# Mutating a minibinder against a Thiothrix DUF3969 family protein

The target is a DUF3969 family protein from Thiothrix.

Target sequence: MTHDKATMEYLVTIFTLGLATALQNKVMDIDTAERFLFTPRTMSVLEKHSVNPAVLGLIHSGTELEDIESLLPEELDGHYADIAQQALELLRQAPPLVHKNHGRTDWCDKLFE

Starting binder sequence: SRDRRTLERAVALFQRTGDPALFMRAVRQQFPESPSGPEIERHAQAVLRIPDHAEQVRRLAAFARSLN

Predicted starting complex, target first:
């Protein structure tokens, strides 16, 4: 079963928050966050599905982290915090998911495909 | 060279962010002891007075290529 766009936007935002938090707490490095989510390929996939620009902006900010690490390492923690804060704000503003054809935890089957 | 690669990286970040203040902080952080540093900073400031972002990027990229 394929999730709709709103569900995917919600899940991507949660994933971004998790990655930003992990980076902020130094339990993950930027290379790992890139392997999971923060790549131009992710942006291309999201653009193809007309994802909310604010969600796309989170991924874009994530793709900048490697350059910030190289050029302005002392600002890096602030960028992690900004990404996390933006993700939290999107979650606060998101309407409740409408699940006309979805049961609770329907996404679980996708985890093992 | 290190200066060329570093400035090219900063220009790429500027192209993606559109943030001239972030770009100038990167320039100031990365080139304080470089012999080319004062010229890089002066040139970057002059280019950033141009109102068109695409032209700013083109000029900064060309300048980066001219290093060494």
């Amino acid at each position: 079963m394929t999730h709709d766009k709103a569900t995917m936007e919600y899940l991507v935002t949660i994933f971004t928050l998790g990655l930003a938090t992990a980076l902020q707490n130094k339990v993950m490095d930027i290379d790992t966050a890139e392997r999971f989510l923060f790549t131009p390929r992710t942006m291309s996939v999201l653009e193809k599905h007309s994802v909310n620009p604010a969600v796309l902006g989170l991924i874009h900010s994530g793709t900048e982290l490697e350059d910030i690490e190289s050029l302005l390492p002392e600002e890096l923690d602030g960028h992690y915090a900004d990404i996390a804060q933006q993700a939290l704000e999107l979650l606060r503003q998101a309407p409740p998911l409408v699940h006309k054809n979805h049961g609770r935890t329907d996404w679980c089957d996708k985890l093992f495909e | 060279s290190r200066d060329r690669r570093t400035l090219e990286r900063a220009v790429a970040l500027f192209q993606r962010t559109g943030d001239p203040a972030l770009f100038m902080r990167a320039v100031r952080q990365q080139f304080p002891e470089s012999p080319s540093g004062p010229e890089i900073e002066r040139h970057a400031q002059a280019v950033l007075r141009i109102p068109d972002h695409a032209e700013q990027v083109r000029r900064l990229a060309a300048f980066a290529r001219s290093l060494n």

Every structure and binding outcome here comes from prediction, with nothing measured at the bench.

## 1. R16H

R16H is predicted to destabilize the complex relative to the starting design, which remains the reference. Arg16, on the binder's first helix, forms a salt bridge with target Asp67. Histidine is shorter and mostly neutral, but with no reliable model of the bound mutant, we cannot say whether the missing charge or the ring itself is at fault.

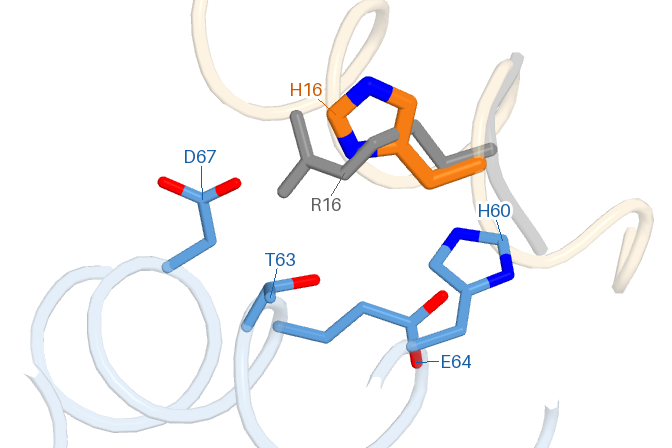
R16H near target His60, Thr63, Glu64 and Asp67, with the old side chain in gray, the new one in orange and target residues in blue. Dashes in these pictures mark polar contacts in a single prediction; the discussion ignores those that don't recur across predictions.

## 2. T17S

T17S is computed to be favorable and becomes the reference. Thr17 in the binder's first helix rests against target Glu64, whereas serine only grazes Glu64 and His60. Meanwhile, the backbone of binder Arg16 gains a hydrogen bond to target His60, and binder Ala26 picks up target Leu71. Removing a methyl group may let this end of the helix settle more comfortably.

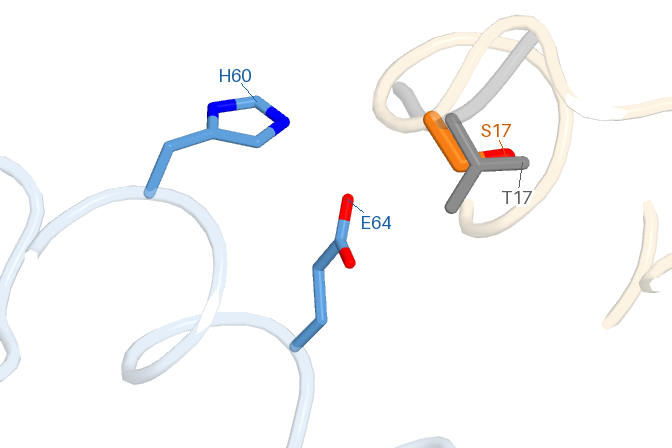
T17S beside target His60 and Glu64.

## 3. L22Y/Q30R

Together, L22Y/Q30R are predicted to destabilize the complex strongly, and neither is kept. Both sit on the binder's second helix. In the reference, Leu22 lies against target Leu72, while Gln30 touches target Leu71 and hydrogen-bonds to the backbone of Ser70 and Leu71. The mutant has no dependable bound arrangement. Either the bulky ring or the longer, charged arginine could be responsible.

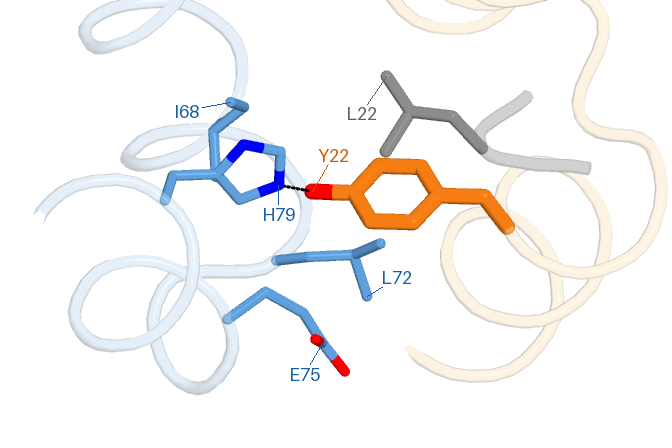
L22Y with target Ile68, Leu72, Glu75 and His79.

## 4. L22M/Q45E

The pair L22M/Q45E is predicted to stabilize the complex, and both mutations enter the reference. Binder Leu22 touches target Leu72, and methionine extends that contact to Ile68, as a flexible, unbranched hydrophobic chain well might. Position 45, on the binder's third helix, makes no consistent contact with the target as either residue.

There are losses too: binder Ala26 leaves target Leu71, and binder Gln30 gives up its hydrogen bond to the Ser70 backbone. Methionine is the more obvious source of the gain, but this design alone cannot apportion the credit.

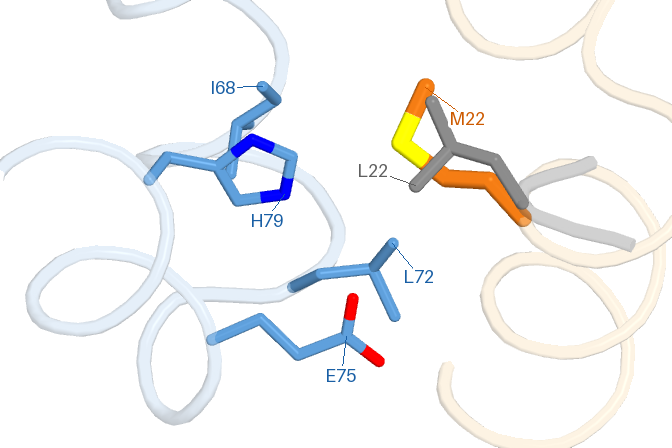
L22M with target Ile68, Leu72, Glu75 and His79.

## 5. A26I

A26I is computed to be unfavorable, so alanine stays. Ala26, in the binder's second helix, touches target Leu72, and isoleucine reaches both Leu71 and Leu72. Binder Arg25 also comes against Leu72, but binder Arg9 loses its packing on target Ser70. Extra hydrophobic contact evidently does not pay here, perhaps because the branched side chain shifts the binder on the target.

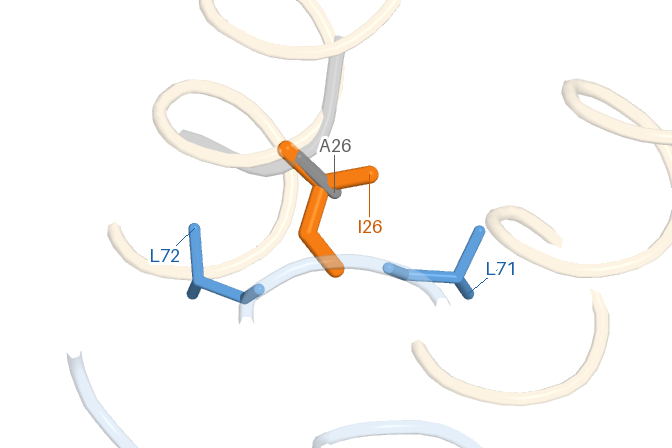
A26I against target Leu71 and Leu72.

## 6. M22Y

With M22Y the complex is predicted to be greatly destabilized, and the reference stands. Binder Met22 fits against target Ile68 and Leu72, while the tyrosine mutant cannot be placed with confidence. A rigid ring is probably too much for this spot. Tyrosine alone could thus account for design 3, leaving the effect of Q30R unknown.

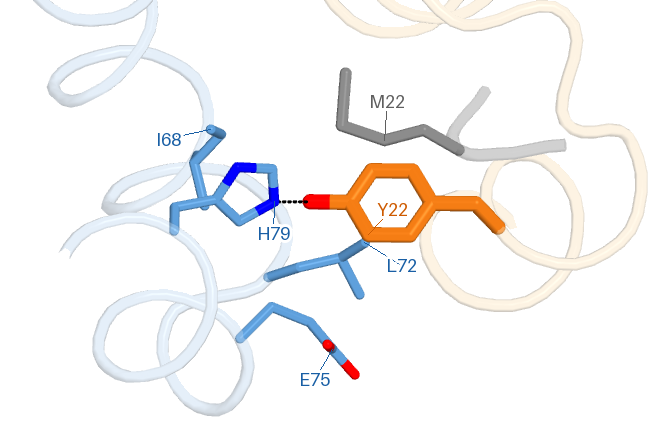
M22Y with target Ile68, Leu72, Glu75 and His79.

## 7. M22W/A26I

M22W/A26I is computed to be highly unfavorable and is dropped. It enlarges the binder's Met22 and Ala26, a helical turn apart and both touching target Leu72, and no credible bound model results. A26I already carries a penalty by itself. Tryptophan plausibly adds the same problem as tyrosine, though it is not tested alone.

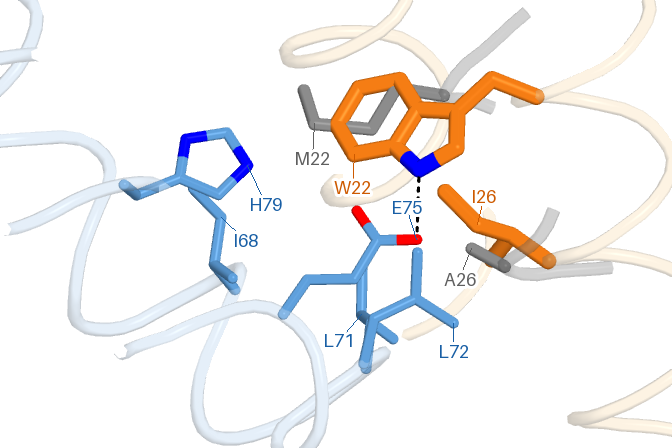
M22W/A26I with target Ile68, Leu71, Leu72, Glu75 and His79.

## 8. A10G/L13Q

For A10G/L13Q the prediction is a large destabilization, so the reference is unchanged. On the binder's first helix, Ala10 touches target Leu71, and Leu13 lies across Glu64, Asp67 and Leu71. The mutant's placement is uncertain. Glycine removes a methyl group and tends to weaken helices, while glutamine puts a polar amide at a hydrophobic contact. Either could undermine the hold on Leu71.

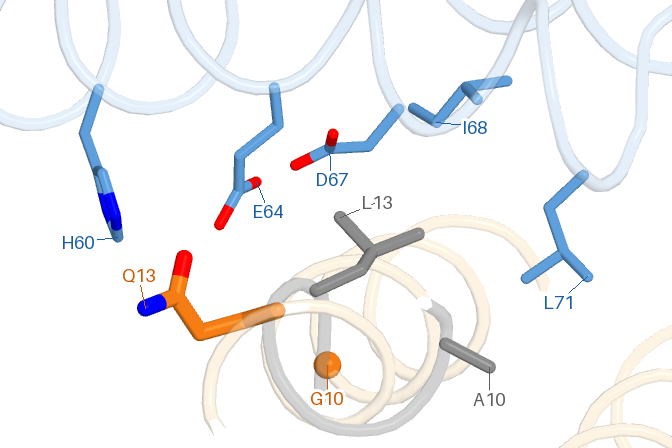
A10G/L13Q with target His60, Glu64, Asp67, Ile68 and Leu71.

## 9. A26E

A26E is predicted to destabilize the complex severely and is not kept. It replaces the binder's small contact with target Leu72 by a larger, charged group, and yields no trustworthy bound structure. A carboxylate would be poorly solvated against leucine, so both size and charge may count against it.

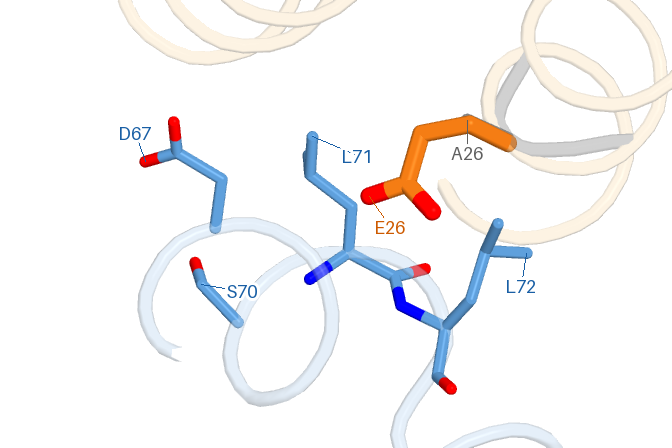
A26E laid onto the earlier design's pose, with target Asp67, Ser70, Leu71 and Leu72.

## 10. R9K/M22L

R9K/M22L is computed to be unfavorable, and both mutations are discarded. Arg9 on the binder's first helix forms a salt bridge with target Asp67, hydrogen-bonds to Ser70 and lies against Ser70 and Leu71. Lysine keeps all of this except the salt bridge. At binder position 22, leucine retains target Leu72 but loses Ile68.

Elsewhere, the binder's Ser17 backbone gains a hydrogen bond to target Glu64, its Arg25 meets Leu72 and its Ala26 meets Leu71. These additions apparently do not compensate, and either mutation could carry the cost.

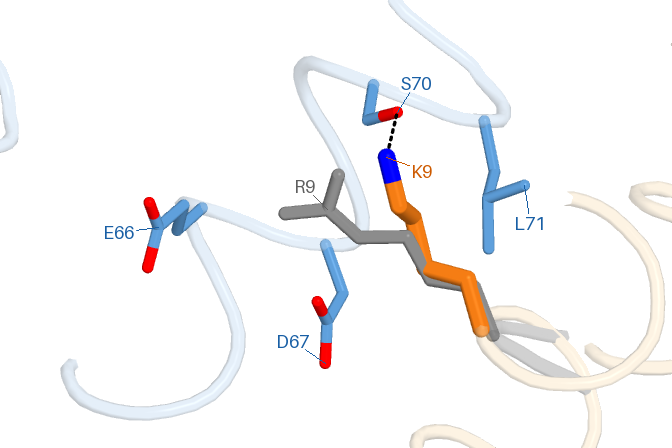
R9K with target Glu66, Asp67, Ser70 and Leu71.

## 11. A26L

A26L comes out as strongly unfavorable in the computation, leaving the reference in place. Leucine might seem a natural partner for target Leu72, which binder Ala26 touches, yet the mutant finds no reliable binding position. With isoleucine, glutamate and leucine all faring worse than alanine, limited room is the simplest inference.

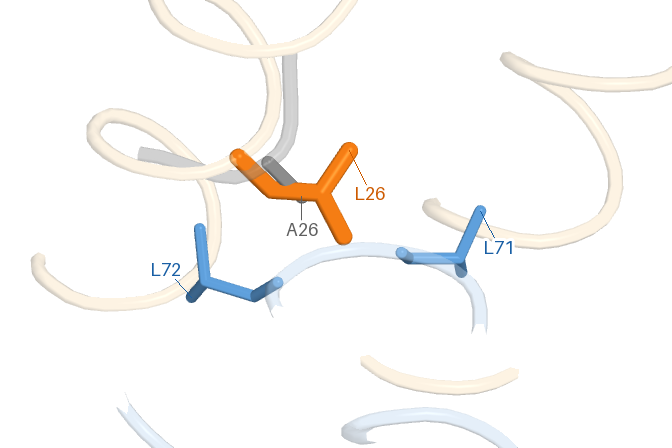
A26L against target Leu71 and Leu72.

## 12. S17L

S17L is predicted to destabilize the complex substantially, so serine is retained. Binder Ser17 only brushes target His60 and Glu64, whereas leucine presses on Glu64. Binder Arg16 gains packing on His60 and a salt bridge with Glu64, and binder Met22 reaches target Glu75.

However, the Arg16 backbone loses its hydrogen bond to His60, binder Leu13 comes off target Leu71, and binder Arg9 no longer packs against Ser70. The larger side chain seems to pry the first helix out of position, which fits the earlier preference for serine over threonine.

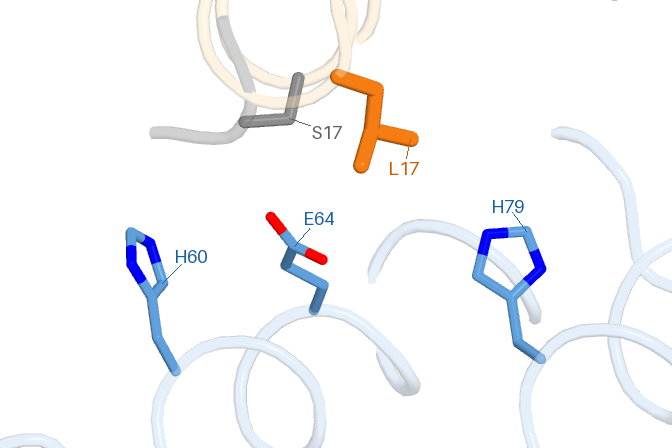
S17L with target His60, Glu64 and His79.

## 13. M22L

On its own, M22L is computed to be unfavorable, and methionine stays. Leucine at binder position 22 keeps target Leu72 but loses Ile68, while binder Arg25 gains contact with Leu72. Because Glu45 is present in both designs, this comparison supports a real contribution from methionine in design 4, probably through its reach and flexibility. It also means that design 10 need not reflect any penalty from R9K.

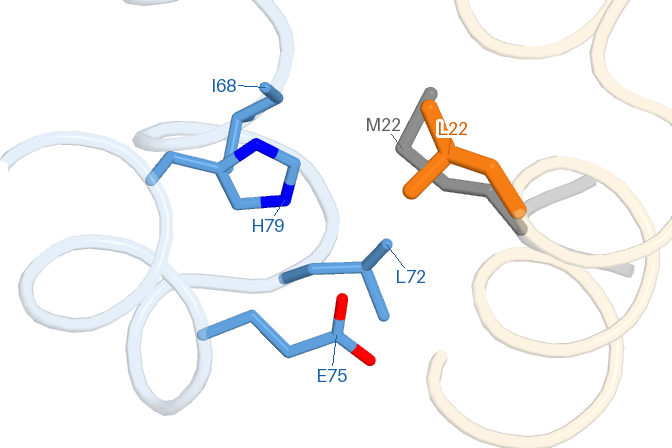
M22L with target Ile68, Leu72, Glu75 and His79.

## 14. R16S

R16S is predicted to stabilize the complex and becomes the new reference. Binder Arg16 forms a salt bridge with target Asp67 and a hydrogen bond to the Thr63 backbone. Serine gives up both, but keeps the main-chain hydrogen bond to target His60, adds hydrogen bonds to His60 and Glu64, and sits against Glu64. The backbone of binder Ser17 also gains a hydrogen bond to Glu64.

A small hydroxyl side chain appears to allow a close polar fit worth more than the ion pair. The missing salt bridge is therefore unlikely to be the whole explanation for R16H.

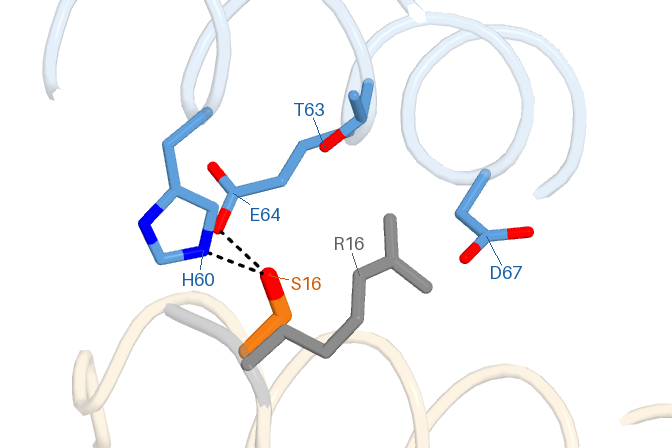
R16S with target His60, Thr63, Glu64 and Asp67.

## 15. Q30E

Q30E is computed to be unfavorable and is not carried forward. The binder's Gln30 hydrogen-bonds to the backbone of target Leu71 and packs against that residue. Glutamate keeps only the packing, which makes sense if the partner is a carbonyl oxygen: an amide can donate a hydrogen bond to it, and a carboxylate cannot. Binder Gln29 also loses its hydrogen bond to target Glu74, and a new salt bridge from binder Arg9 to target Glu66 does not make up the difference.

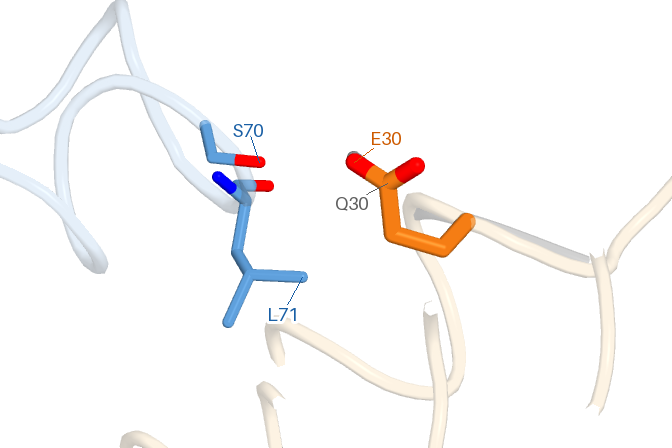
Q30E beside target Ser70 and Leu71.

## 16. L60F

L60F is predicted to leave the stability of the complex essentially unchanged, and the reference keeps leucine. This position is on the binder's fourth helix, where neither side chain makes lasting contact with the target.

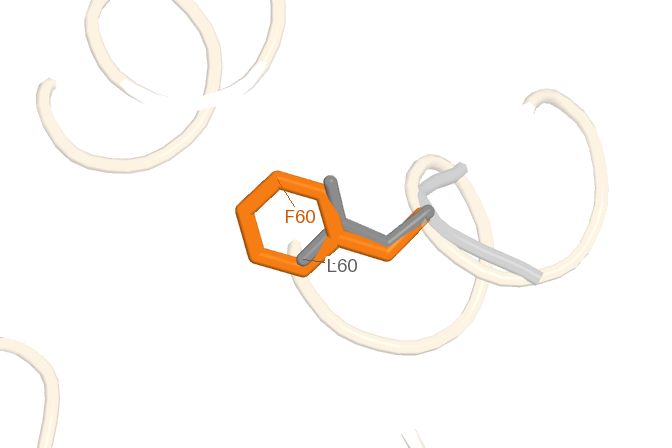
L60F, with no target residue close enough to be drawn.

## 17. S17N/A26I

The combination S17N/A26I is predicted to destabilize the complex and is set aside. Asparagine at binder position 17 packs against target Glu64, in place of serine's backbone hydrogen bond to it. Binder Ile26 again spans target Leu71 and Leu72, and Arg25 again meets Leu72. On the binder's first helix, Arg9 loses packing on target Asp67 and Ser70, and Ala10 leaves Leu71. This resembles the shift seen with A26I alone, so asparagine's own effect is unresolved.

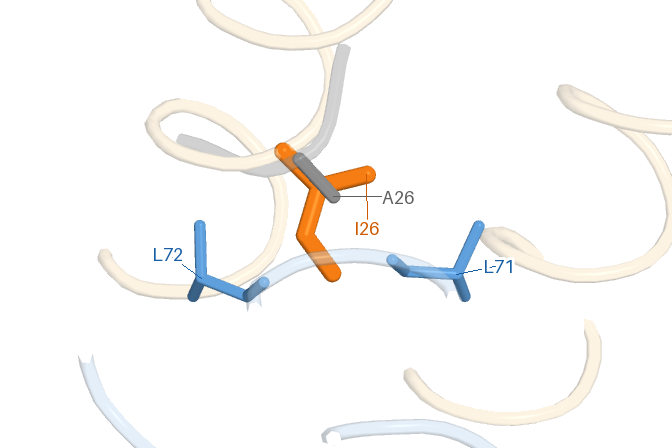
A26I against target Leu71 and Leu72.

## 18. S16K

S16K is computed to be unfavorable, so the reference keeps Ser16. Lysine restores the arginine-like salt bridge to target Asp67 and hydrogen bond to the Thr63 backbone. It retains the main-chain bond to His60 and the packing on Glu64, but lacks serine's other hydrogen bonds to those residues. Binder Ser17 loses its backbone bond to Glu64 as well. Once again, the short-range polar network seems more valuable than a long cationic side chain.

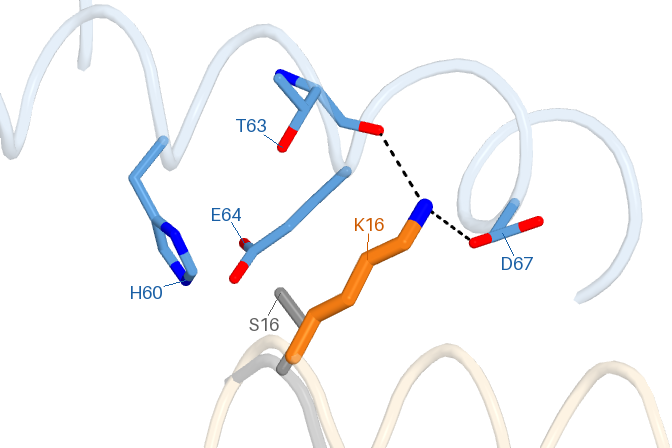
S16K with target His60, Thr63, Glu64 and Asp67.

## 19. L13M/Q30L

L13M/Q30L is predicted to destabilize the complex sharply, and neither mutation is kept. In the reference, binder Leu13 touches target Glu64, Asp67, Ile68 and Leu71, while methionine holds only Asp67 and Leu71. Leucine at binder position 30 still touches Leu71 but cannot make glutamine's hydrogen bond to its backbone. Binder Arg9 also loses packing on Asp67 and Ser70, and Ala10 comes off Leu71. Both contacting helices are affected, so the cost cannot be assigned to one mutation.

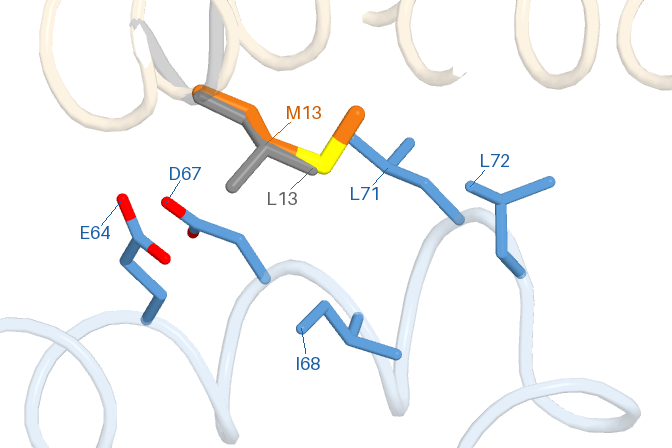
L13M with target Glu64, Asp67, Ile68, Leu71 and Leu72.

## The resulting binder

The best is design 14, which carries R16S/T17S/L22M/Q45E. It is computed to be far more favorable than the starting binder, and its interface is predicted with confidence.

Final binder sequence: SRDRRTLERAVALFQSSGDPAMFMRAVRQQFPESPSGPEIERHAEAVLRIPDHAEQVRRLAAFARSLN

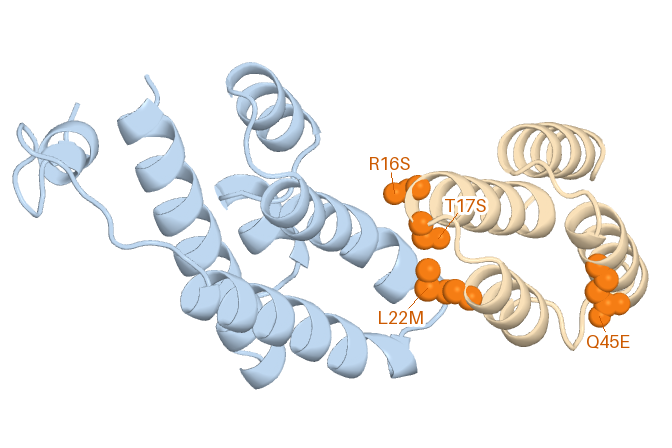
The whole final complex, with the target in pale blue, the binder in pale orange and the side chains that differ from the start as orange spheres.

## What this target wants

The predictions favor a binder whose first two helices cover target Ile68, Leu71 and Leu72 with modestly sized hydrophobic side chains. Binder Ala10 and Leu13 meet Leu71, and Leu13 also reaches Ile68, although these two positions were only mutated in paired designs. Methionine is preferred at position 22 and alanine at 26, both against Leu72. Met22's contact with Ile68 is absent from the final model, so that contact may not fully explain the preference.

Around this patch, the models favor closely fitted polar groups. Serines at binder positions 16 and 17 hydrogen-bond with the target's His60 and Glu64 region, partly through their backbones, and binder Gln30 bonds to the Leu71 main chain. The binder's Arg9 pairs with Asp67 and bonds to Ser70, its Arg25 pairs with Glu75, and its Gln29 bonds to Glu74, though none of these last three was mutated alone. Neither Glu45 nor a change at binder position 60 has a demonstrated benefit.

The predictions argue against aromatic rings at binder position 22, enlarging Ala26, bulk at 17, histidine or long basic side chains at 16, and a carboxylate at 30. On this surface, an added contact or salt bridge often comes at the expense of the fit elsewhere.